# Shaping a nanobody against a DUF4148 protein

The target was a DUF4148 domain-containing protein from Burkholderiales: MGVGVAHAQGVATPGVDQRQINQERRIEQGVASGQLTPREAARMQRQQNRVAAAEADAKADGRVTATERARLHAMQDRNSRRIHRQKHDRQRVR

The starting binder was a nanobody (VHH): QVQLQESGGGLVQAGDSLRLSCTTSGSDFSDYLMGWFRQAPGEEREFGASILSDGITYYADSVKGRFTISRDNAKNTVYLQMNSLKAEDTAVYYCAANLIRRGGRFGLRFYWGQGTQVTVSS

Folding the sequences together gives this model.
Amino acid sequence: MGVGVAHAQGVATPGVDQRQINQERRIEQGVASGQLTPREAARMQRQQNRVAAAEADAKADGRVTATERARLHAMQDRNSRRIHRQKHDRQRVR
Amino acid sequence: QVQLQESGGGLVQAGDSLRLSCTTSGSDFSDYLMGWFRQAPGEEREFGASILSDGITYYADSVKGRFTISRDNAKNTVYLQMNSLKAEDTAVYYCAANLIRRGGRFGLRFYWGQGTQVTVSS
Repeated sequence: MGVGVAHAQGVATPGVDQRQINQERRIEQGVASGQLTPREAARMQRQQNRVAAAEADAKADGRVTATERARLHAMQDRNSRRIHRQKHDRQRVR
Repeated sequence: QVQLQESGGGLVQAGDSLRLSCTTSGSDFSDYLMGWFRQAPGEEREFGASILSDGITYYADSVKGRFTISRDNAKNTVYLQMNSLKAEDTAVYYCAANLIRRGGRFGLRFYWGQGTQVTVSS
């Protein structure tokens, strides 16, 4: 890793930020379309806020390590799969 | 915060039409996701229809083609036009509003009206 790249990337998390926006829009669309109940949406909101809290914790010392970035993306991967599953299962009326 | 008042419910015959209204209090109505849910006796409350701030609409399969949701942001009001009513449409109809927070912490806040009874007799 270059020093300049590590310092700039050590604080900013633009990929995580864009994924949070994308997943929040997916939850909103799920509520709007009736694919998610208010309770399911509330659970997913909590998971999204856990990522935001973890991101804030990672940024607290002015650096975000590569391990912390990977953890944030892994949390977002899990949330993305959960959103997809909940919207798909509800639509099929199980 | 946000208060919702439904009106327009009543007793009608199968095949009739009925229009529900829901007026909201508060600012920023144009930013709300608005919707109608319904609950028949002994059943869970189920999604009926919704309309986003940009006018995009969604419908449950059971009402698609018969019900139309619309909004008038100048009057802070959402409508549900219900045509070709059937006995199975008998339910308490609830207006719902979702304030979607942007920026900062993600938040969906749900507000509900008290409901209006729609009864469709054969």

The site was largely helical, centred on target residues Glu24 to Ser33 and Pro38 to Ala53, with a short loop between them. All three of the binder's complementarity-determining regions (CDRs) reached it, as did framework residue Phe47. Numbering is sequential along each chain and follows no antibody scheme.

All structures and effects on binding were computed, not measured. Each trial changed the incumbent, meaning the best binder so far.

## Trial 1: L33A and G107R

Binder Leu33, in CDR1, rested on target Val31 and Ala32, while Gly107, in CDR3, grazed target Gln45. With L33A and G107R, predicted affinity held about level, and the incumbent stayed. Ala33 made no lasting contact and Arg107 still only grazed Gln45, suggesting that neither position contributed much.

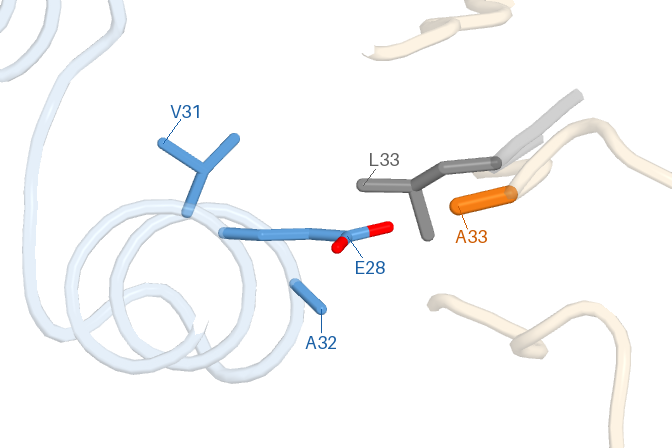
L33A beside target Glu28, Val31 and Ala32, with the old side chain gray, the new one orange and the target blue. Here and below, any dashes link polar atoms that lie close in one sampled model; a bond that most other predictions lack is treated as absent in the text.

## Trial 2: S50R

S50R replaced a CDR2 serine that touched target Ala32 and hydrogen-bonded to its backbone. The change was predicted to destabilize the complex. The variant could not be placed reliably, perhaps because arginine was too long for such a close approach.

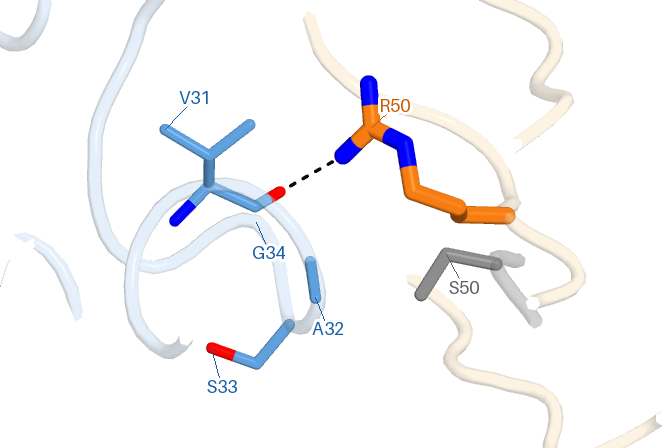
S50R near target Val31 to Gly34.

## Trial 3: F106P

F106P removed a CDR3 aromatic ring that lay against target Glu24, Ile27 and Gln45. Predicted affinity fell sharply, and no dependable binding geometry emerged. Proline offers less surface and restricts the backbone, so both packing and loop shape may have suffered.

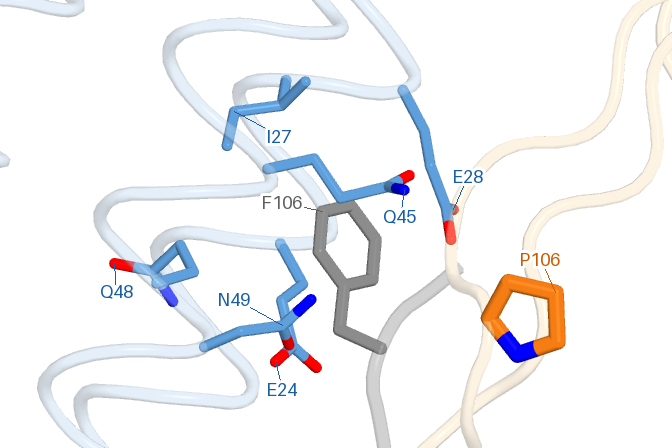
F106P overlaid near target Glu24, Ile27 and Gln45.

## Trial 4: Y58S and F106Y

Y58S shortened a CDR2 tyrosine covering target Ala32 and Ser33, while F106Y added a hydroxyl to the ring on target Glu24, Ile27 and Gln45. Together they were predicted to destabilize the complex greatly. The new contacts were uncertain, and the loss could not be assigned to either change.

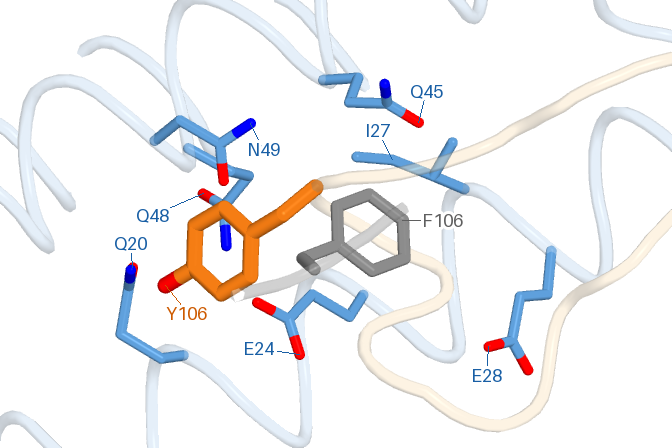
F106Y overlaid near target Glu24, Ile27 and Gln45.

## Trial 5: L108N

Binder Leu108, in CDR3, leaned on target Ala41 and made a backbone hydrogen bond to target Gln45. L108N brought a large fall in predicted affinity. The variant's position was unclear, but asparagine is close to leucine in size, so polarity at a nonpolar contact was a likely cause.

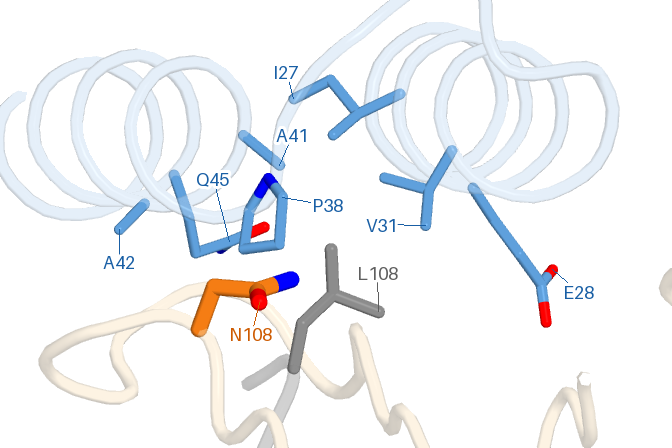
L108N among target Val31, Ala41 and Gln45.

## Trial 6: Y58L

Y58L exchanged the ring over target Ala32 and Ser33 for a branched aliphatic group. Predicted affinity dropped steeply, with no trustworthy arrangement of the complex. Hydrophobicity alone was apparently insufficient: tyrosine's flat face, reach or hydroxyl may have suited these small residues.

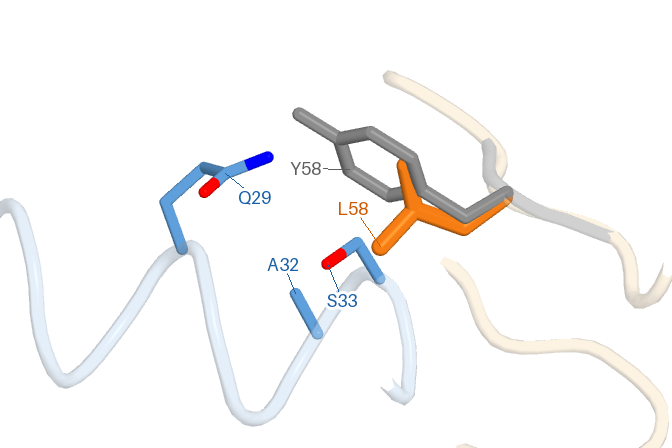
Y58L overlaid near target Gln29, Ala32 and Ser33.

## Trial 7: Y58G and R105N

Y58G removed the same ring from target Ala32 and Ser33, and R105N replaced a CDR3 arginine that had no persistent partner. The pair was predicted to destabilize the complex. No reliable contacts could be read. Lost tyrosine packing would fit trial 6, although the two effects were not separated.

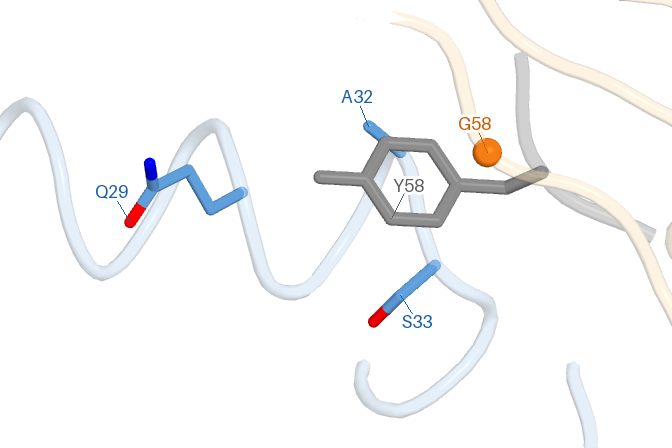
Y58G beside target Gln29, Ala32 and Ser33.

## Trial 8: N98S and L108H

N98S shortened a CDR3 asparagine that brushed target Val31, and L108H replaced the leucine at target Ala41 and Gln45. Predicted affinity fell far below the incumbent's, and the binding mode was unresolved. Histidine's polarity may have repeated the problem of L108N, though N98S could have contributed.

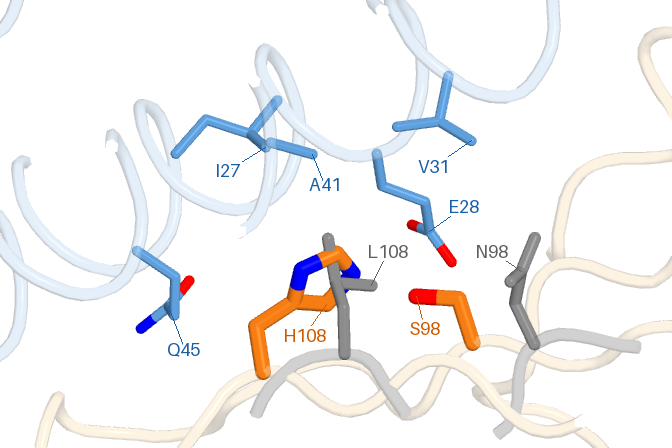
L108H and N98S near target Val31, Ala41 and Gln45.

## Trial 9: F110Y

F110Y added a hydroxyl to the CDR3 ring lying on target Val31 and Pro38. It was predicted to stabilize the complex and was carried forward. Tyr110 touched the same residues, so the contacts did not explain the gain.

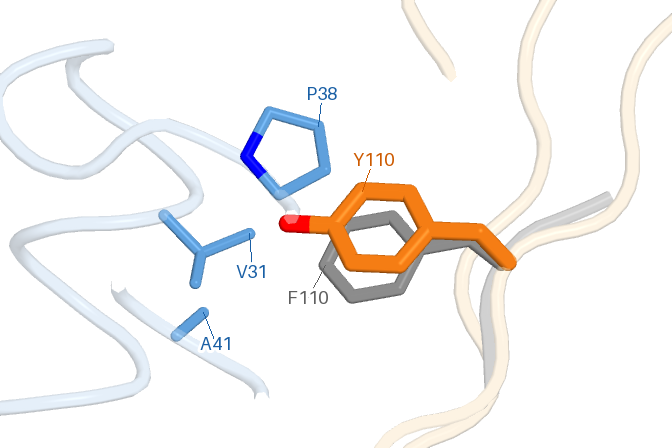
F110Y beside target Val31, Pro38 and Ala41.

## Trial 10: Y58V and R102S

Y58V replaced the tyrosine on target Ala32 and Ser33, while R102S removed a CDR3 arginine that formed a salt bridge with target Glu28. A large fall in predicted affinity followed. The variant had no convincing placement, and losing the ring, the charge pair or both could have been responsible.

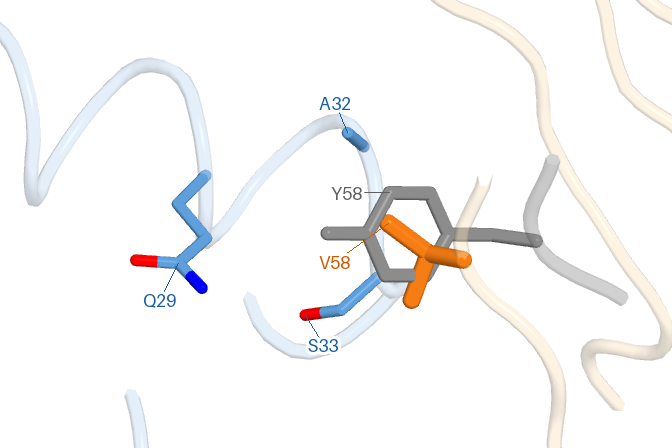
Y58V beside target Gln29, Ala32 and Ser33.

## Trial 11: L33S and F106W

L33S shrank the leucine on target Val31 and Ala32, and F106W enlarged the ring on target Glu24, Ile27 and Gln45. Predicted affinity fell.

Ser33 had no stable contact. Trp106 lay against target Ile27, Glu28, Val31, Ala41 and Gln45, hydrogen-bonding to the last, and the binder shifted. Binder Asp54 gained a salt bridge with target Arg25, and binder Tyr110 a hydrogen bond to the backbone of target Val31. Meanwhile, binder Tyr58 traded target Ala32 for Gln29, binder Phe47 left target Gly34, and binder Ser50 lost its hydrogen bond. The bulkier ring may have forced this move, with the new contacts failing to repay the old.

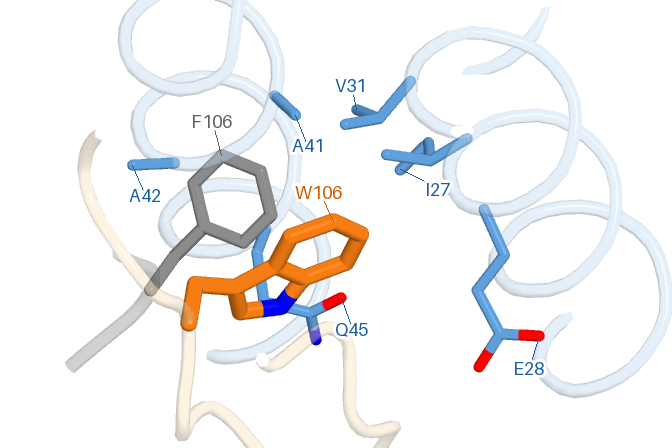
F106W overlaid among target Ile27, Val31, Ala41 and Gln45.

## Trial 12: N98I

N98I placed a branched hydrocarbon where asparagine had only skimmed target Val31. Predicted affinity rose, and the variant became the incumbent. Ile98 now packed against Val31, probably giving that nonpolar side chain a better partner than an amide.

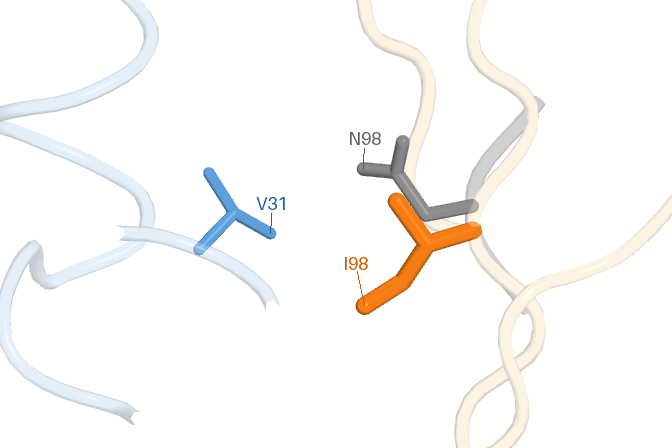
N98I beside target Val31.

## Trial 13: S50I and I98F

S50I replaced the serine hydrogen-bonded to the backbone of target Ala32, and I98F enlarged the residue on target Val31. The combination was predicted to destabilize the complex severely, leaving its geometry uncertain. Isoleucine lacks serine's hydroxyl, and either larger side chain might have crowded the interface.

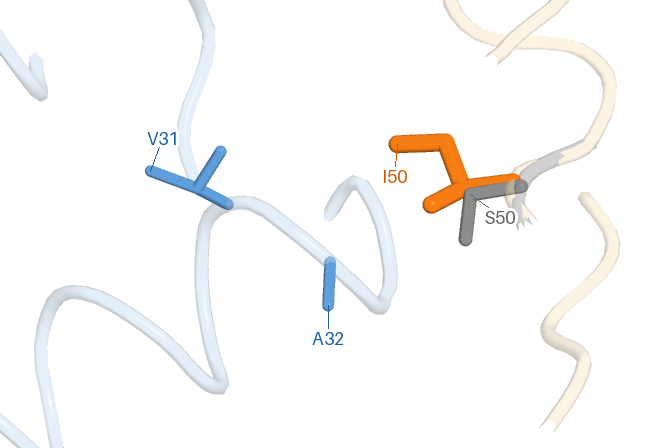
S50I overlaid near target Val31 and Ala32.

## Trial 14: Y110S

In the incumbent, Tyr110 rested on target Pro38. With Y110S, predicted affinity fell sharply. Ser110 scarcely reached the proline, binder Leu108 lost its packing on target Val31 and Ala41, and binder Arg102 approached the like-charged target Arg25. The ring probably supported neighbouring contacts as well as making its own.

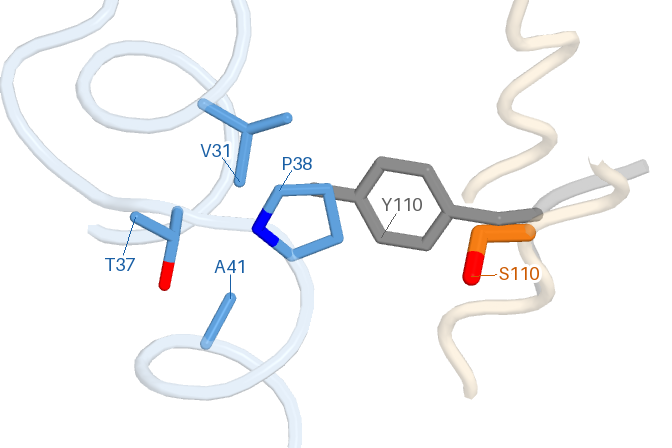
Y110S near target Val31, Pro38 and Ala41.

## Trial 15: Y110N

Y110N put an amide in place of the same ring on target Pro38. The complex was predicted to be strongly destabilized. Asn110 touched Pro38 and hydrogen-bonded to its backbone, but binder Leu108 lost target Val31. An added hydrogen bond apparently could not replace a broad aromatic surface.

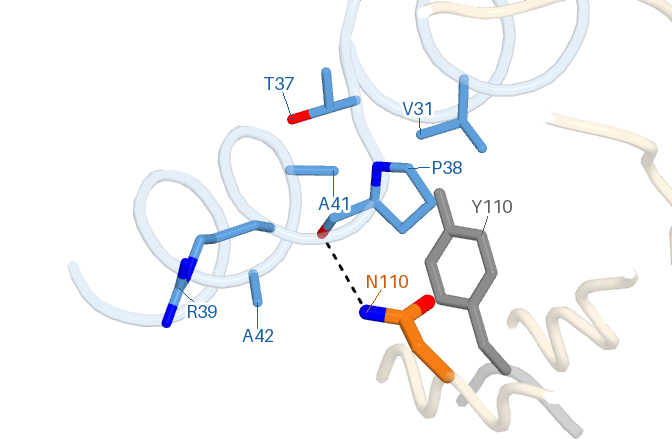
Y110N near target Val31, Thr37 and Pro38.

## Trial 16: L33F

L33F enlarged the CDR1 leucine, which now sat on target Ala32. Predicted affinity was essentially unchanged, and the incumbent stayed. Phe33 kept that contact. Elsewhere, binder Phe106 gained a backbone hydrogen bond to target Gln45, and binder Arg102 neared target Arg25. As in trial 1, position 33 seemed tolerant.

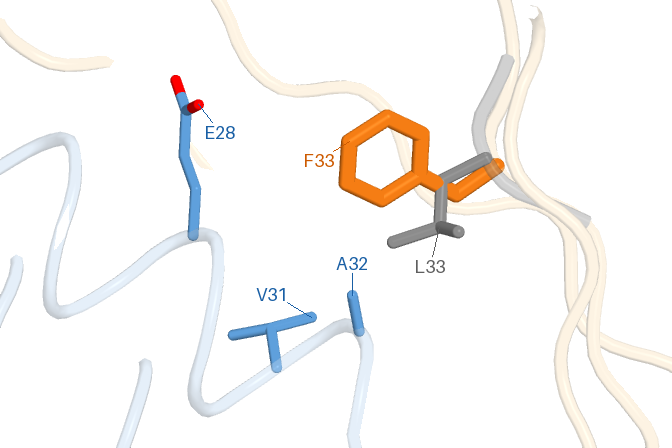
L33F beside target Glu28, Val31 and Ala32.

## Trial 17: Y110F

Y110F took the hydroxyl off the ring on target Pro38, restoring the starting residue. Predicted affinity fell, in agreement with trial 9. Phe110 touched target Val31 and Pro38, but binder Ile98 and Leu108 both lost Val31, and binder Arg102 drew near target Arg25. The hydroxyl may have favored a ring position that let its neighbours pack.

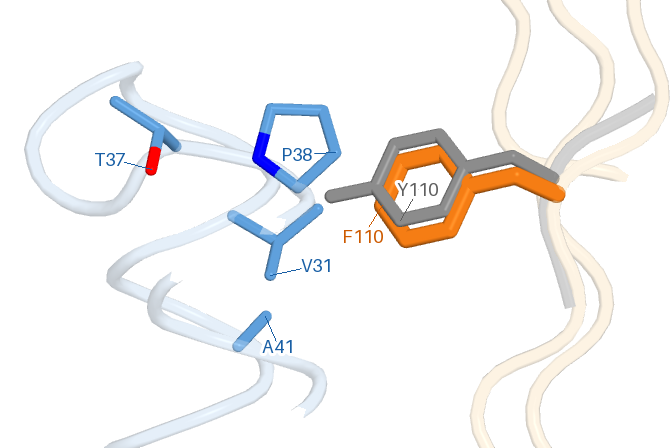
Y110F near target Val31, Pro38 and Ala41.

## Trial 18: I100F and R105Y

I100F replaced a CDR3 isoleucine on target Glu28, and R105Y an arginine that hardly reached target Asn49. The pair was predicted to stabilize the complex, and both changes were kept.

Phe100 covered target Glu28 and Val31, while Tyr105 lay along target Asn49, Ala52 and Ala53. A backbone hydrogen bond to target Gln45 passed from binder Leu108 to Phe106, Leu108 lost target Val31, and binder Arg102 came close to target Arg25. Broader coverage of the helices probably outweighed the costs, but neither change could be credited alone.

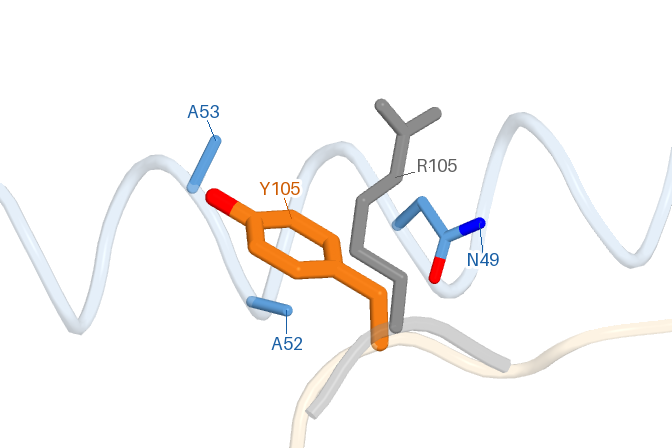
R105Y beside target Asn49, Ala52 and Ala53.

## Trial 19: R102Y and F106Q

R102Y replaced the arginine that paired with target Glu28 and lay against target Arg25. F106Q replaced a ring now touching target Glu24, Ile27, Glu28, Gln45 and Gln48, at a position making backbone hydrogen bonds to target Gln45 and Asn49. Predicted affinity fell. Tyr102 met Glu24 and hydrogen-bonded to Glu28, whereas Gln106 merely brushed Asn49. Lost aromatic packing was a plausible cause, as was the missing salt bridge.

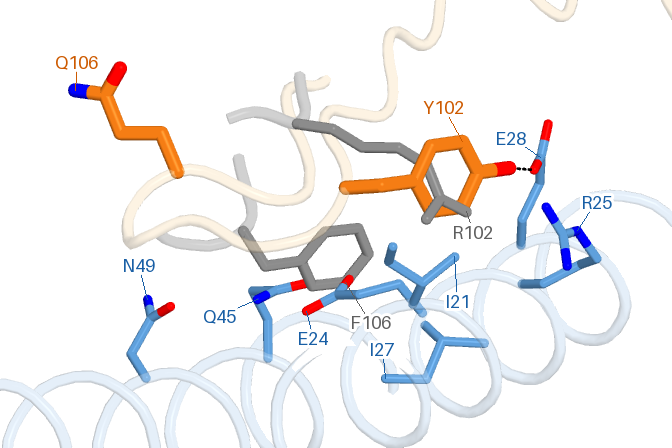
F106Q and R102Y near target Glu24, Arg25, Glu28 and Asn49.

## The final design

The best design came from trial 18 and carried N98I, I100F, R105Y and F110Y. Its predicted affinity was far above the starting binder's, and its interface was modelled with confidence.

Final sequence: QVQLQESGGGLVQAGDSLRLSCTTSGSDFSDYLMGWFRQAPGEEREFGASILSDGITYYADSVKGRFTISRDNAKNTVYLQMNSLKAEDTAVYYCAAILFRRGGYFGLRYYWGQGTQVTVSS

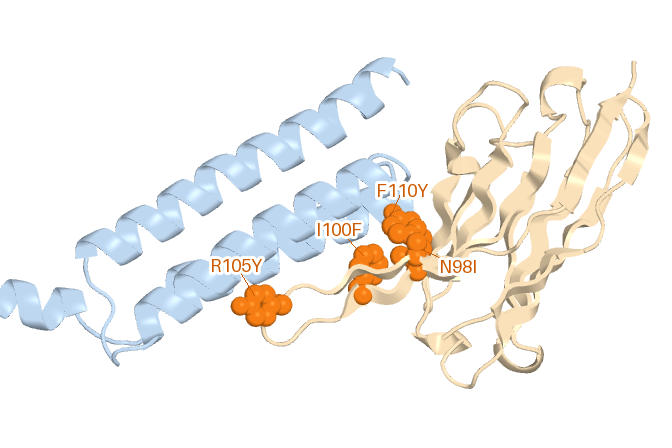
The final complex, with the target pale blue, the binder pale orange and the changed side chains as orange spheres.

## What this target wants from a binder

The predictions favored a CDR3 that spread nonpolar and aromatic surface over the helices. That meant binder Phe106 against target Ile27 and the surrounding polar side chains, binder Leu108 on target Ala41, and binder Ile98 and Tyr110 around target Val31 and Pro38. Binder Phe100 and Tyr105 were favored as a pair. In CDR2, the preference was for a small hydrogen-bond donor, Ser50, and an aromatic Tyr58 at target Ala32. Binder Arg102 supplied a salt bridge whose value was never isolated, while binder position 33 appeared permissive.

The predictions argued against bulk at binder position 50, polar residues at 108, and loss of the rings at 58, 106 or 110. They also cautioned against trading established packing for extra hydrogen bonds.